Designing a nanobody against an Asgard Sm domain-containing protein

The target, an Sm domain-containing protein from the Asgard group: MNYQMAAYNSQPINRLRKAHNNFIGIKLKDNREYRGYLDAQDQHMNIVLRNAMEFYKGEKIAAYGKVFIRGNNIVWIQIDLTAEK

The starting nanobody, numbered sequentially rather than by an antibody scheme: EVQLVESGGRLVRTGGSLRLSCAASGRTYGIVIAGWFRQAPGKEREVVAAIWWDDGDTWHADFVKGRFTISRDNAKNTVYLQMNSLKPEDTAVYYCAATFFDLVLGELYNYWGQGTQVTVSS

Computed backbone of the complex, before any changes:
């Protein structure tokens, strides 16, 4: 299959994004996700979230006042989220 | 302060192999996690693989397990995605991304590359 090359006008996306009001998302190795407000972290990415929501397969399944997440369970930290509820 | 540039995307046949590279430049000493994401036409961006910057621990999504391997060259500040046994459904724009922790401000940031197209033909 031959494509014409995609448009060459791609823009650099080397951009710094700060977490909006410290609201972040955390994907874990077991595919659970937490979204909440960053309360504390250390250099090993052990993280405390407050007002956290737990998601599995895209669906909210629980809410917590605070949750502690060990850094070695983290797959990704998403910082460009907007808190919706 | 950090720039990520992907390379290596191209057209390959089903069953083929391809190695993507992501060169990190600038002040890279604050990177905590680096990863690869992909976005196929009409689909949401999804995480493919991730690697911890300090200890090299890796993670791969189930849909690529056994076929793709994330790795890192410490000397070159470069992250790789080795892609084997490619399938048409792997066709997507692949993005390199990193999470940066600024120790002075105590803040987290994401950095994204601009993407590299991988196309897998039958």
């Amino acid at each position: 299959m031959n494509y014409q090359m995609a448009a060459y006008n791609s823009q650099p996306i080397n951009r710094l994004r700060k977490a909006h009001n410290n609201f972040i998302g955390i994907k874990l190795k077991d595919n659970r996700e937490y979204r909440g407000y960053l309360d504390a972290q250390d250099q090993h990415m052990n993280i405390v979230l407050r007002n956290a929501m737990e998601f599995y397969k895209g669906e909210k399944i629980a809410a917590y006042g605070k949750v502690f997440i060990r850094g070695n369970n983290i797959v990704w930290i998403q910082i460009d989220l907007t808190a919706e509820k | 302060e950090v720039q990520l540039v992907e390379s290596g995307g191209r057209l390959v046949r089903t069953g083929g192999s391809l190695r993507l590279s992501c060169a990190a430049s600038g002040r890279t000493y604050g990177i905590v996690i680096a990863g690869w994401f992909r976005q196929a036409p009409g689909k949401e961006r999804e995480v493919v693989a991730a690697i911890w910057w300090d200890d090299g621990d890796t993670w791969h999504a189930d849909f690529v397990k056994g076929r793709f391997t994330i790795s890192r060259d410490n000397a070159k500040n470069t992250v790789y995605l080795q892609m084997n046994s490619l399938k048409p459904e792997d066709t997507a724009v692949y993005y390199c991304a990193a999470t940066f922790f600024d120790l002075v401000l105590g803040e987290l940031y994401n950095y994204w590359g601009q993407g590299t197209q991988v196309t897998v033909s039958s």

Every structure and every effect on binding described here comes from computation, not from an experiment.

1. The first round makes the substitution A97V in the binder's CDR3, where alanine rests against the target's W76. What A97V is predicted to do to binding is weaken it, so the starting design remains the baseline, the best design so far. The variant cannot be placed reliably on the target. One possible reason is that a branched side chain needs more room than this spot beside the tryptophan offers.

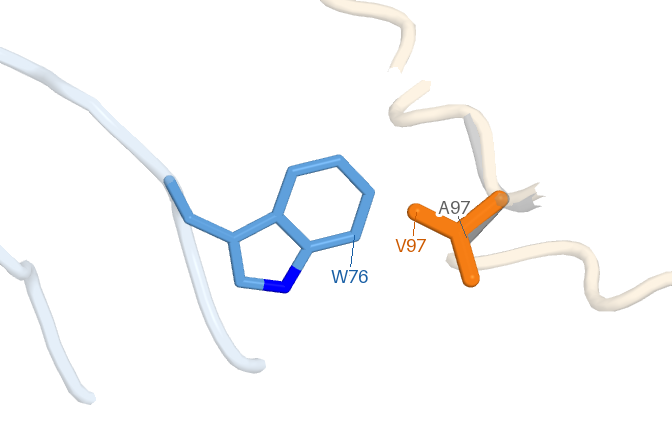
A97V beside target W76, with the variant overlaid on the earlier pose, the old side chain in gray, the new one in orange and the target in blue. Each close-up shows one of several predicted models, with close polar atoms joined by dashes; the description keeps to bonds found in a majority of the models.

2. V32G removes a CDR1 side chain that touches the target's M45. Upon this substitution, the complex is predicted to form less readily, and valine stays. No dependable binding geometry emerges. Glycine gives up a hydrophobic contact and makes the backbone more flexible, and either could be the cost.

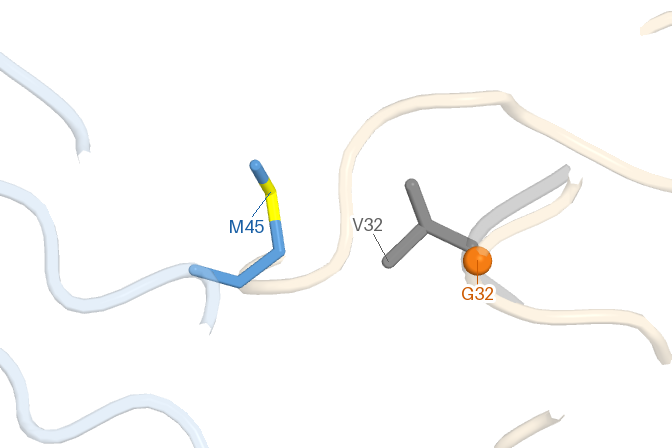
V32G near target M45, with the variant overlaid on the earlier pose.

3. W52M replaces a CDR2 tryptophan that lies against the target's K29, G71 and N72. Relative to the baseline, W52M seems to favor complex formation in the model, and it is carried forward. The methionine only grazes target G71 and I74, so new packing hardly explains the gain. A slimmer, flexible chain may simply fit here more easily than a rigid ring system.

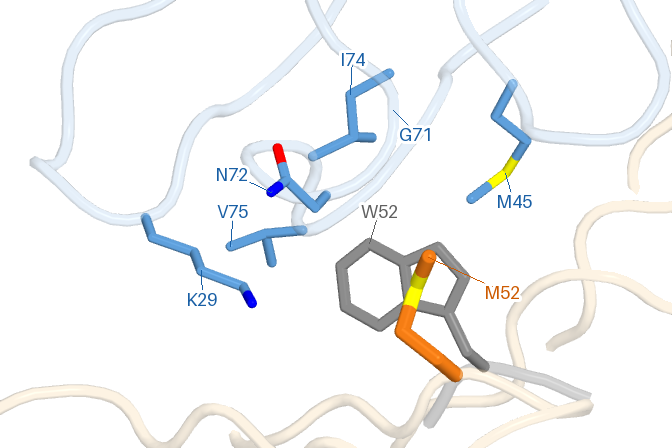
W52M with target K29, M45, G71, N72, I74 and V75.

4. Consider N110H/Y111F, in CDR3. The binder's N110 sits against target W76 and I79 and hydrogen bonds to the backbone of I77 and I79, while its neighbor Y111 touches target L16. Relative to the baseline, predicted affinity is sharply lowered, and both substitutions are dropped. The model finds no trustworthy placement for the variant. Histidine may fail to reproduce the asparagine's hydrogen bonds, but this round cannot separate that from the loss of the tyrosine hydroxyl.

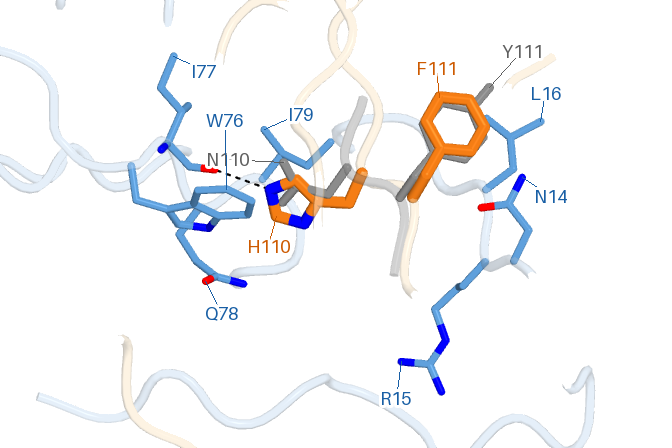
N110H/Y111F with target residues including L16, W76, I77 and I79.

5. L103E/L108Y changes two CDR3 leucines. L103 leans on target Q43, while L108 only brushes target R17, K18, A19, L38, I77 and I79. The variant's predicted affinity rises above the baseline, and both substitutions are kept. E103 makes no lasting contact, but Y108 settles against target L38, I47 and I77. Elsewhere, binder T99 gains contact with target W76, and binder G106 loses its backbone hydrogen bond to target Q41. The larger ring plausibly fills a hydrophobic patch that leucine barely reached, though neither substitution is tested alone.

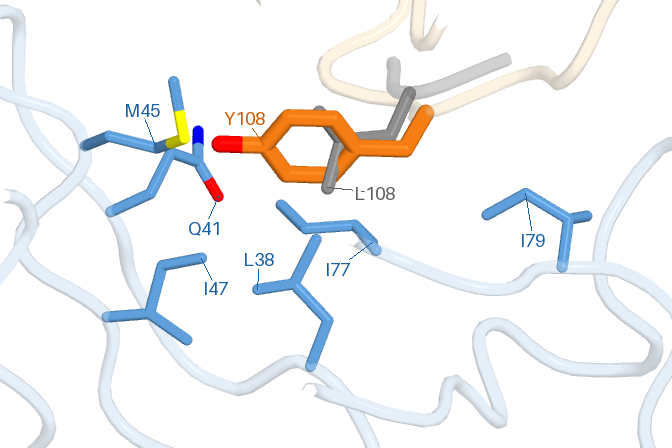
L108Y with target L38, Q41, M45, I47, I77 and I79.

6. G35L/A97T enlarges two small binder residues near the target's W76, which G35 in CDR1 skims and A97 presses against. What the pair does to modelled binding is weaken it greatly, so the baseline stands. No reliable complex is predicted. As with A97V, crowding around the tryptophan is a reasonable guess, although either position could be responsible.

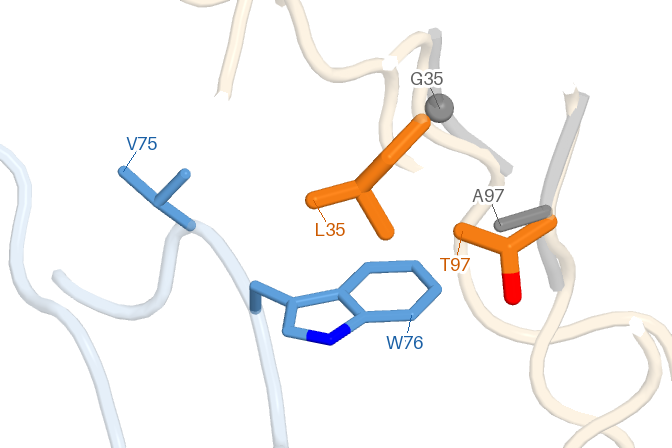
G35L/A97T near target V75 and W76, with the variant overlaid on the earlier pose.

7. F101L/Y108M removes two aromatic rings from CDR3. F101 touches target Q41, and Y108 covers target L38, I47 and I77. Upon these substitutions, the complex is expected to form less readily, and neither is kept. L101 still meets target Q41, and M108 reaches target L38, Q41, I77 and I79. However, the binder shifts: its I33 trades target M45 for I77, and its M52 leaves target M45 and I74. One or both rings may help hold the binder in position.

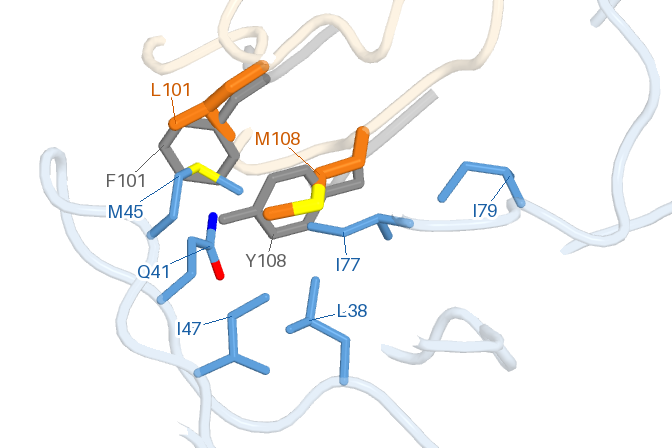
F101L/Y108M with target L38, Q41, M45, I47, I77 and I79.

8. N110E alone replaces the binder asparagine that contacts target W76 and I79 and bonds to the backbone of I77 and I79. Relative to the baseline, it seems to strongly disfavor complex formation in the model, so asparagine stays. The glutamate hydrogen bonds to target W76 and touches I79, but the backbone bonds are gone. The binder moves, separating its T99 from target W76 and I77 and its M52 from target I74. An amide can both donate and accept hydrogen bonds, whereas the longer, charged glutamate only accepts, which likely makes it a poor partner for this stretch of backbone.

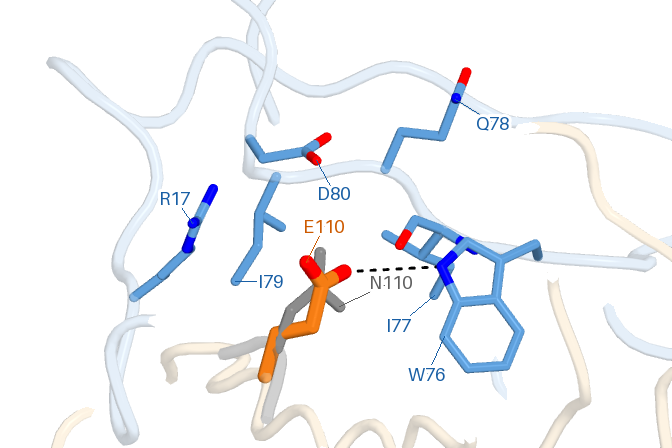
N110E with target R17 and W76 through D80, with the old binder overlaid on the new pose.

9. Consider A98W, at a CDR3 alanine in only glancing contact with target W76. Relative to the baseline, computed affinity is lowered, and the substitution is discarded. Despite its size, the new tryptophan engages W76 just as faintly, so the contacts do not explain the loss.

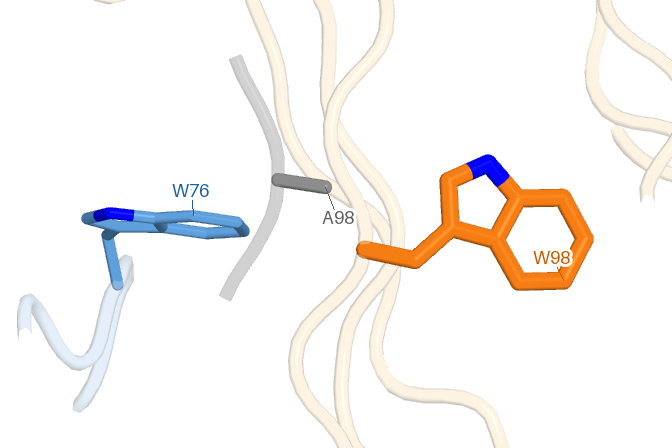
A98W beside target W76.

10. I33F puts a ring in place of a CDR1 isoleucine that rests on target M45 and W76. The variant's predicted affinity sinks far below the baseline, and isoleucine is retained. F33 spreads across target M45, I74, V75, W76 and I77, and binder Y108 gains a hydrogen bond to target Q41. Meanwhile, binder A50 loses target V75, and binder M52 loses target M45 and I74. The ring appears to make its contacts at its neighbors' expense, a reminder to judge the whole interface.

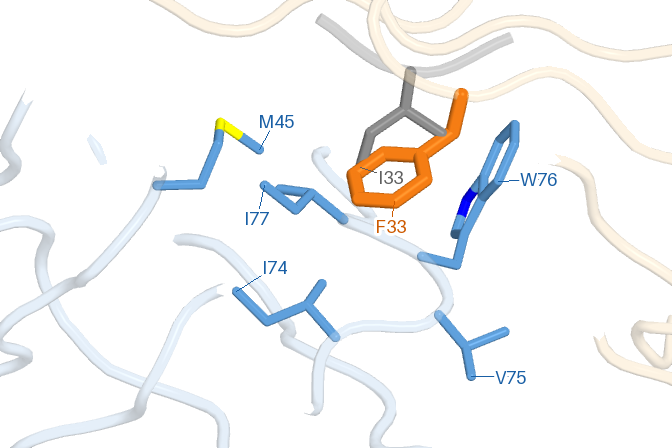
I33F with target M45 and I74 through I77.

11. V32W returns to the CDR1 valine on target M45, this time adding bulk. What V32W is expected to do to binding is weaken it, leaving the baseline unchanged. The tryptophan still touches M45 and finds no new partner. Together with V32G, this suggests that the position suits a modest hydrophobic side chain.

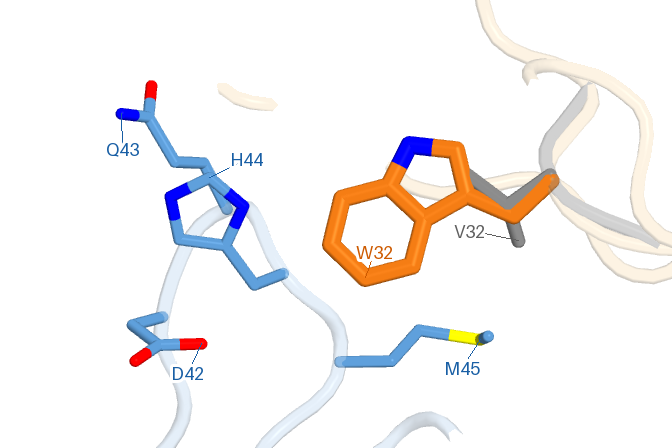
V32W with target D42, Q43, H44 and M45, with the old binder overlaid on the new pose.

12. M52K gives a positive charge to the CDR2 position whose methionine now lies against target M45 and I74. Upon M52K, the complex is predicted to form more readily, and this becomes the baseline. The lysine keeps the M45 contact and hydrogen bonds to the target backbone at G71 and I74. As the binder shifts, its G106 regains the bond to target Q41, and its Y108 exchanges target L38 for Q41. Lysine's greasy stem and hydrogen-donating tip apparently outweigh any repulsion from the target's nearby K29.

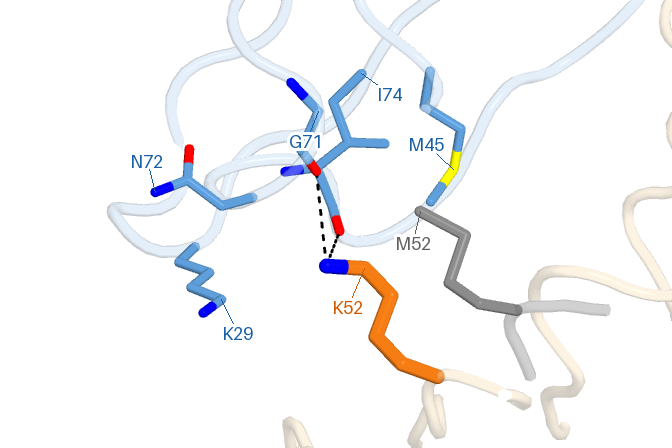
M52K with target K29, M45, G71, N72 and I74.

13. G35N/D57E alters the CDR1 glycine that skims target W76 and a CDR2 aspartate that forms a salt bridge with target K29. Relative to the baseline, the pair seems to disfavor the modelled complex, and it is set aside. E57 preserves the salt bridge, while N35 contacts target W76 and bonds to the backbone of V75. Yet the binder is displaced, losing its I33 contact with target W76, its K52 bond to target I74 and its N110 bond to target Q78. Either larger side chain could be nudging it out of position.

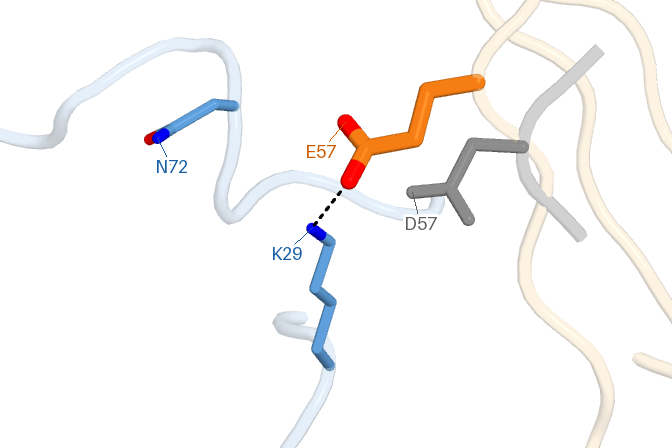
D57E with target K29 and N72.

14. Consider T99L/Y109L, both in CDR3. T99 touches target W76 and I77 and bonds to the I77 backbone, while Y109 just reaches target I79. Relative to the baseline, predicted affinity is raised, and both are carried forward. L99 gives up the hydrogen bond but extends its packing to target M45, and L109 remains peripheral. Binder Y108 moves from target I77 to D42 and Q43, bonding to the Q43 backbone, while binder K52 loses its bonds to target G71 and I74. Better hydrophobic burial at 99 is a plausible explanation, but the substitutions are not tested separately.

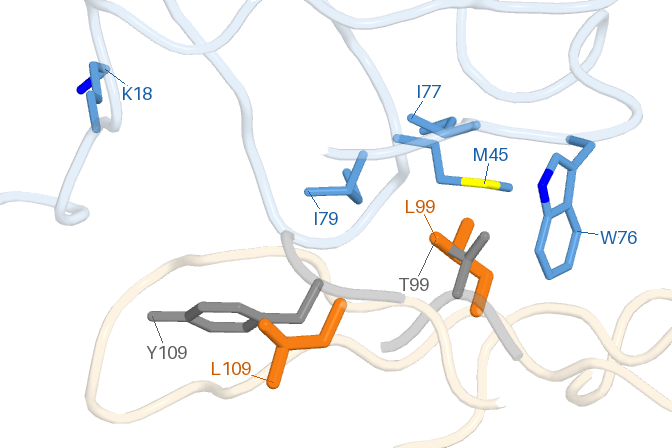
T99L/Y109L with target K18, M45, W76, I77 and I79.

15. N110W revisits the binder asparagine, which here touches target W76 and I79 and hydrogen bonds to Q78 and the backbone of I77 and I79. The variant's affinity is expected to sink far below the baseline, so N110 remains. The tryptophan keeps several of those contacts and adds target N14, R15 and L16, including a backbone-to-backbone bond with N14, but the bonds to Q78 and I79 disappear. The binder repositions, with its E107 and Y108 meeting target R15 and L16 while its K52, L99 and F101 each lose packing. The bulky ring probably draws CDR3 toward a less useful patch.

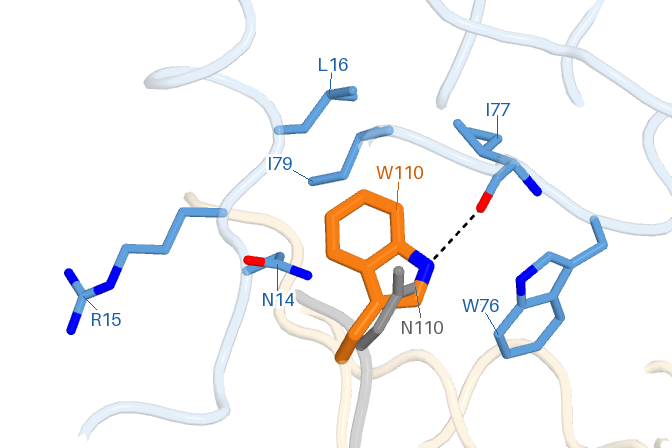
N110W with target N14, R15, L16, W76, I77 and I79, with the old binder overlaid on the new pose.

16. L99I moves the branch point of the CDR3 leucine that spans target M45, W76 and I77. What L99I does to predicted binding is weaken it severely, and leucine stays. The isoleucine holds W76 and I77 but misses M45. The binder also shifts, pulling its F101 and Y108 off target D42 and its N110 off target W76. Since the two side chains are isomers, shape is the likely cause: branching farther from the backbone may let leucine fit against M45.

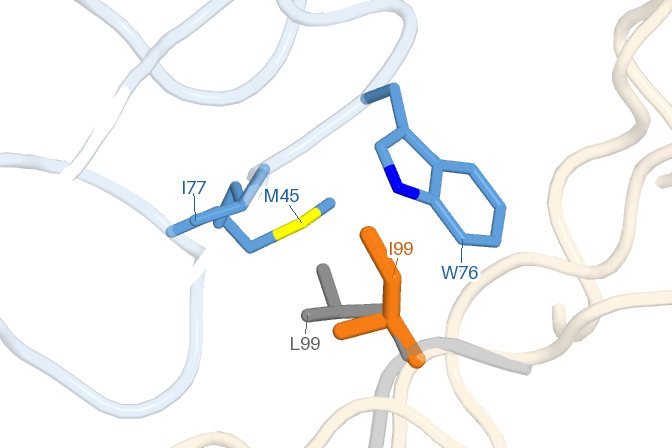
L99I with target M45, W76 and I77.

17. L105Q puts a polar side chain where a CDR3 leucine leans on target R17. Upon L105Q, the complex is predicted to form about as readily, and the baseline keeps leucine. The glutamine has no consistent partner on the target, which suggests that the R17 contact contributes little.

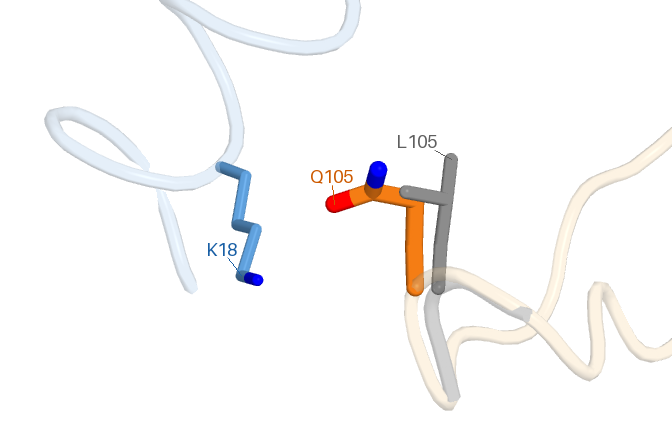
L105Q near target K18, with the old binder overlaid on the new pose.

18. A98L enlarges the CDR3 alanine that grazes target W76. Relative to the baseline, it seems to leave computed complex formation essentially unaffected, and it is not adopted. The leucine also hardly reaches W76, while binder F101 loses target D42 and binder W112 loses target W76. Position 98 apparently tolerates leucine better than tryptophan, with nothing to gain from either.

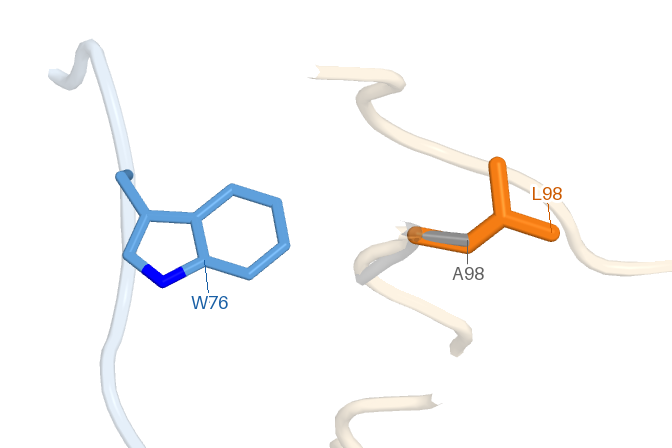
A98L beside target W76, with the old binder overlaid on the new pose.

The best design overall comes from round 14. It carries W52K/T99L/L103E/L108Y/Y109L, has a confidently modelled interface, and is predicted to bind far better than the starting nanobody.

Its sequence: EVQLVESGGRLVRTGGSLRLSCAASGRTYGIVIAGWFRQAPGKEREVVAAIKWDDGDTWHADFVKGRFTISRDNAKNTVYLQMNSLKPEDTAVYYCAALFFDEVLGEYLNYWGQGTQVTVSS

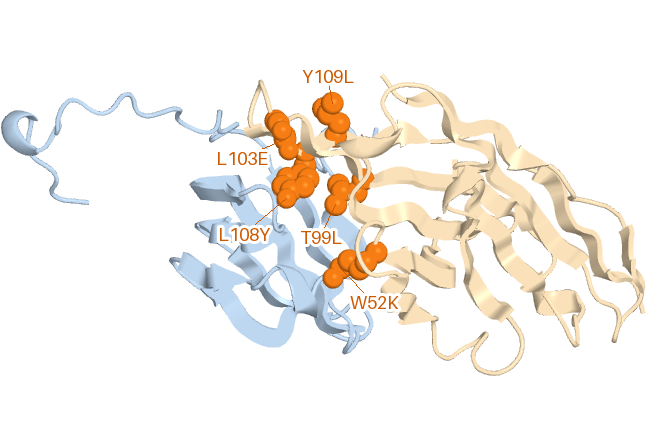
The whole final complex, with the target in pale blue, the binder in pale orange and the side chains that differ from the start as orange spheres.

Against this target, the predictions favor a close hydrophobic fit around its W76 and M45. The binder surrounds W76 with I33, A97, L99, N110 and the framework residues F37 and W112, and both I33 and L99 also reach M45. Shape appears to matter more than bulk: the binder does best with leucine at 99, isoleucine at 33 and valine at 32. Alanine is preferred to valine at 97, and glycine looks safest at 35, though it is only ever changed alongside another position.

Around that core, the predictions favor side chains that can hydrogen bond to the target's backbone. Binder N110 does so at target I77 and I79, and every variant replacing it fares far worse. Binder Y108 lies along target Q41, D42, Q43 and M45, bonding to the backbone of the last three. In CDR2, a long, flexible side chain suits position 52, with lysine the best tried, while D57 and W59 engage target K29.

The predictions leave some freedom at binder positions 98 and 105, short of a tryptophan at 98. They argue against crowding the target's W76, giving up the binder's N110 amide, or adding a large ring whose new contacts displace those of its neighbors.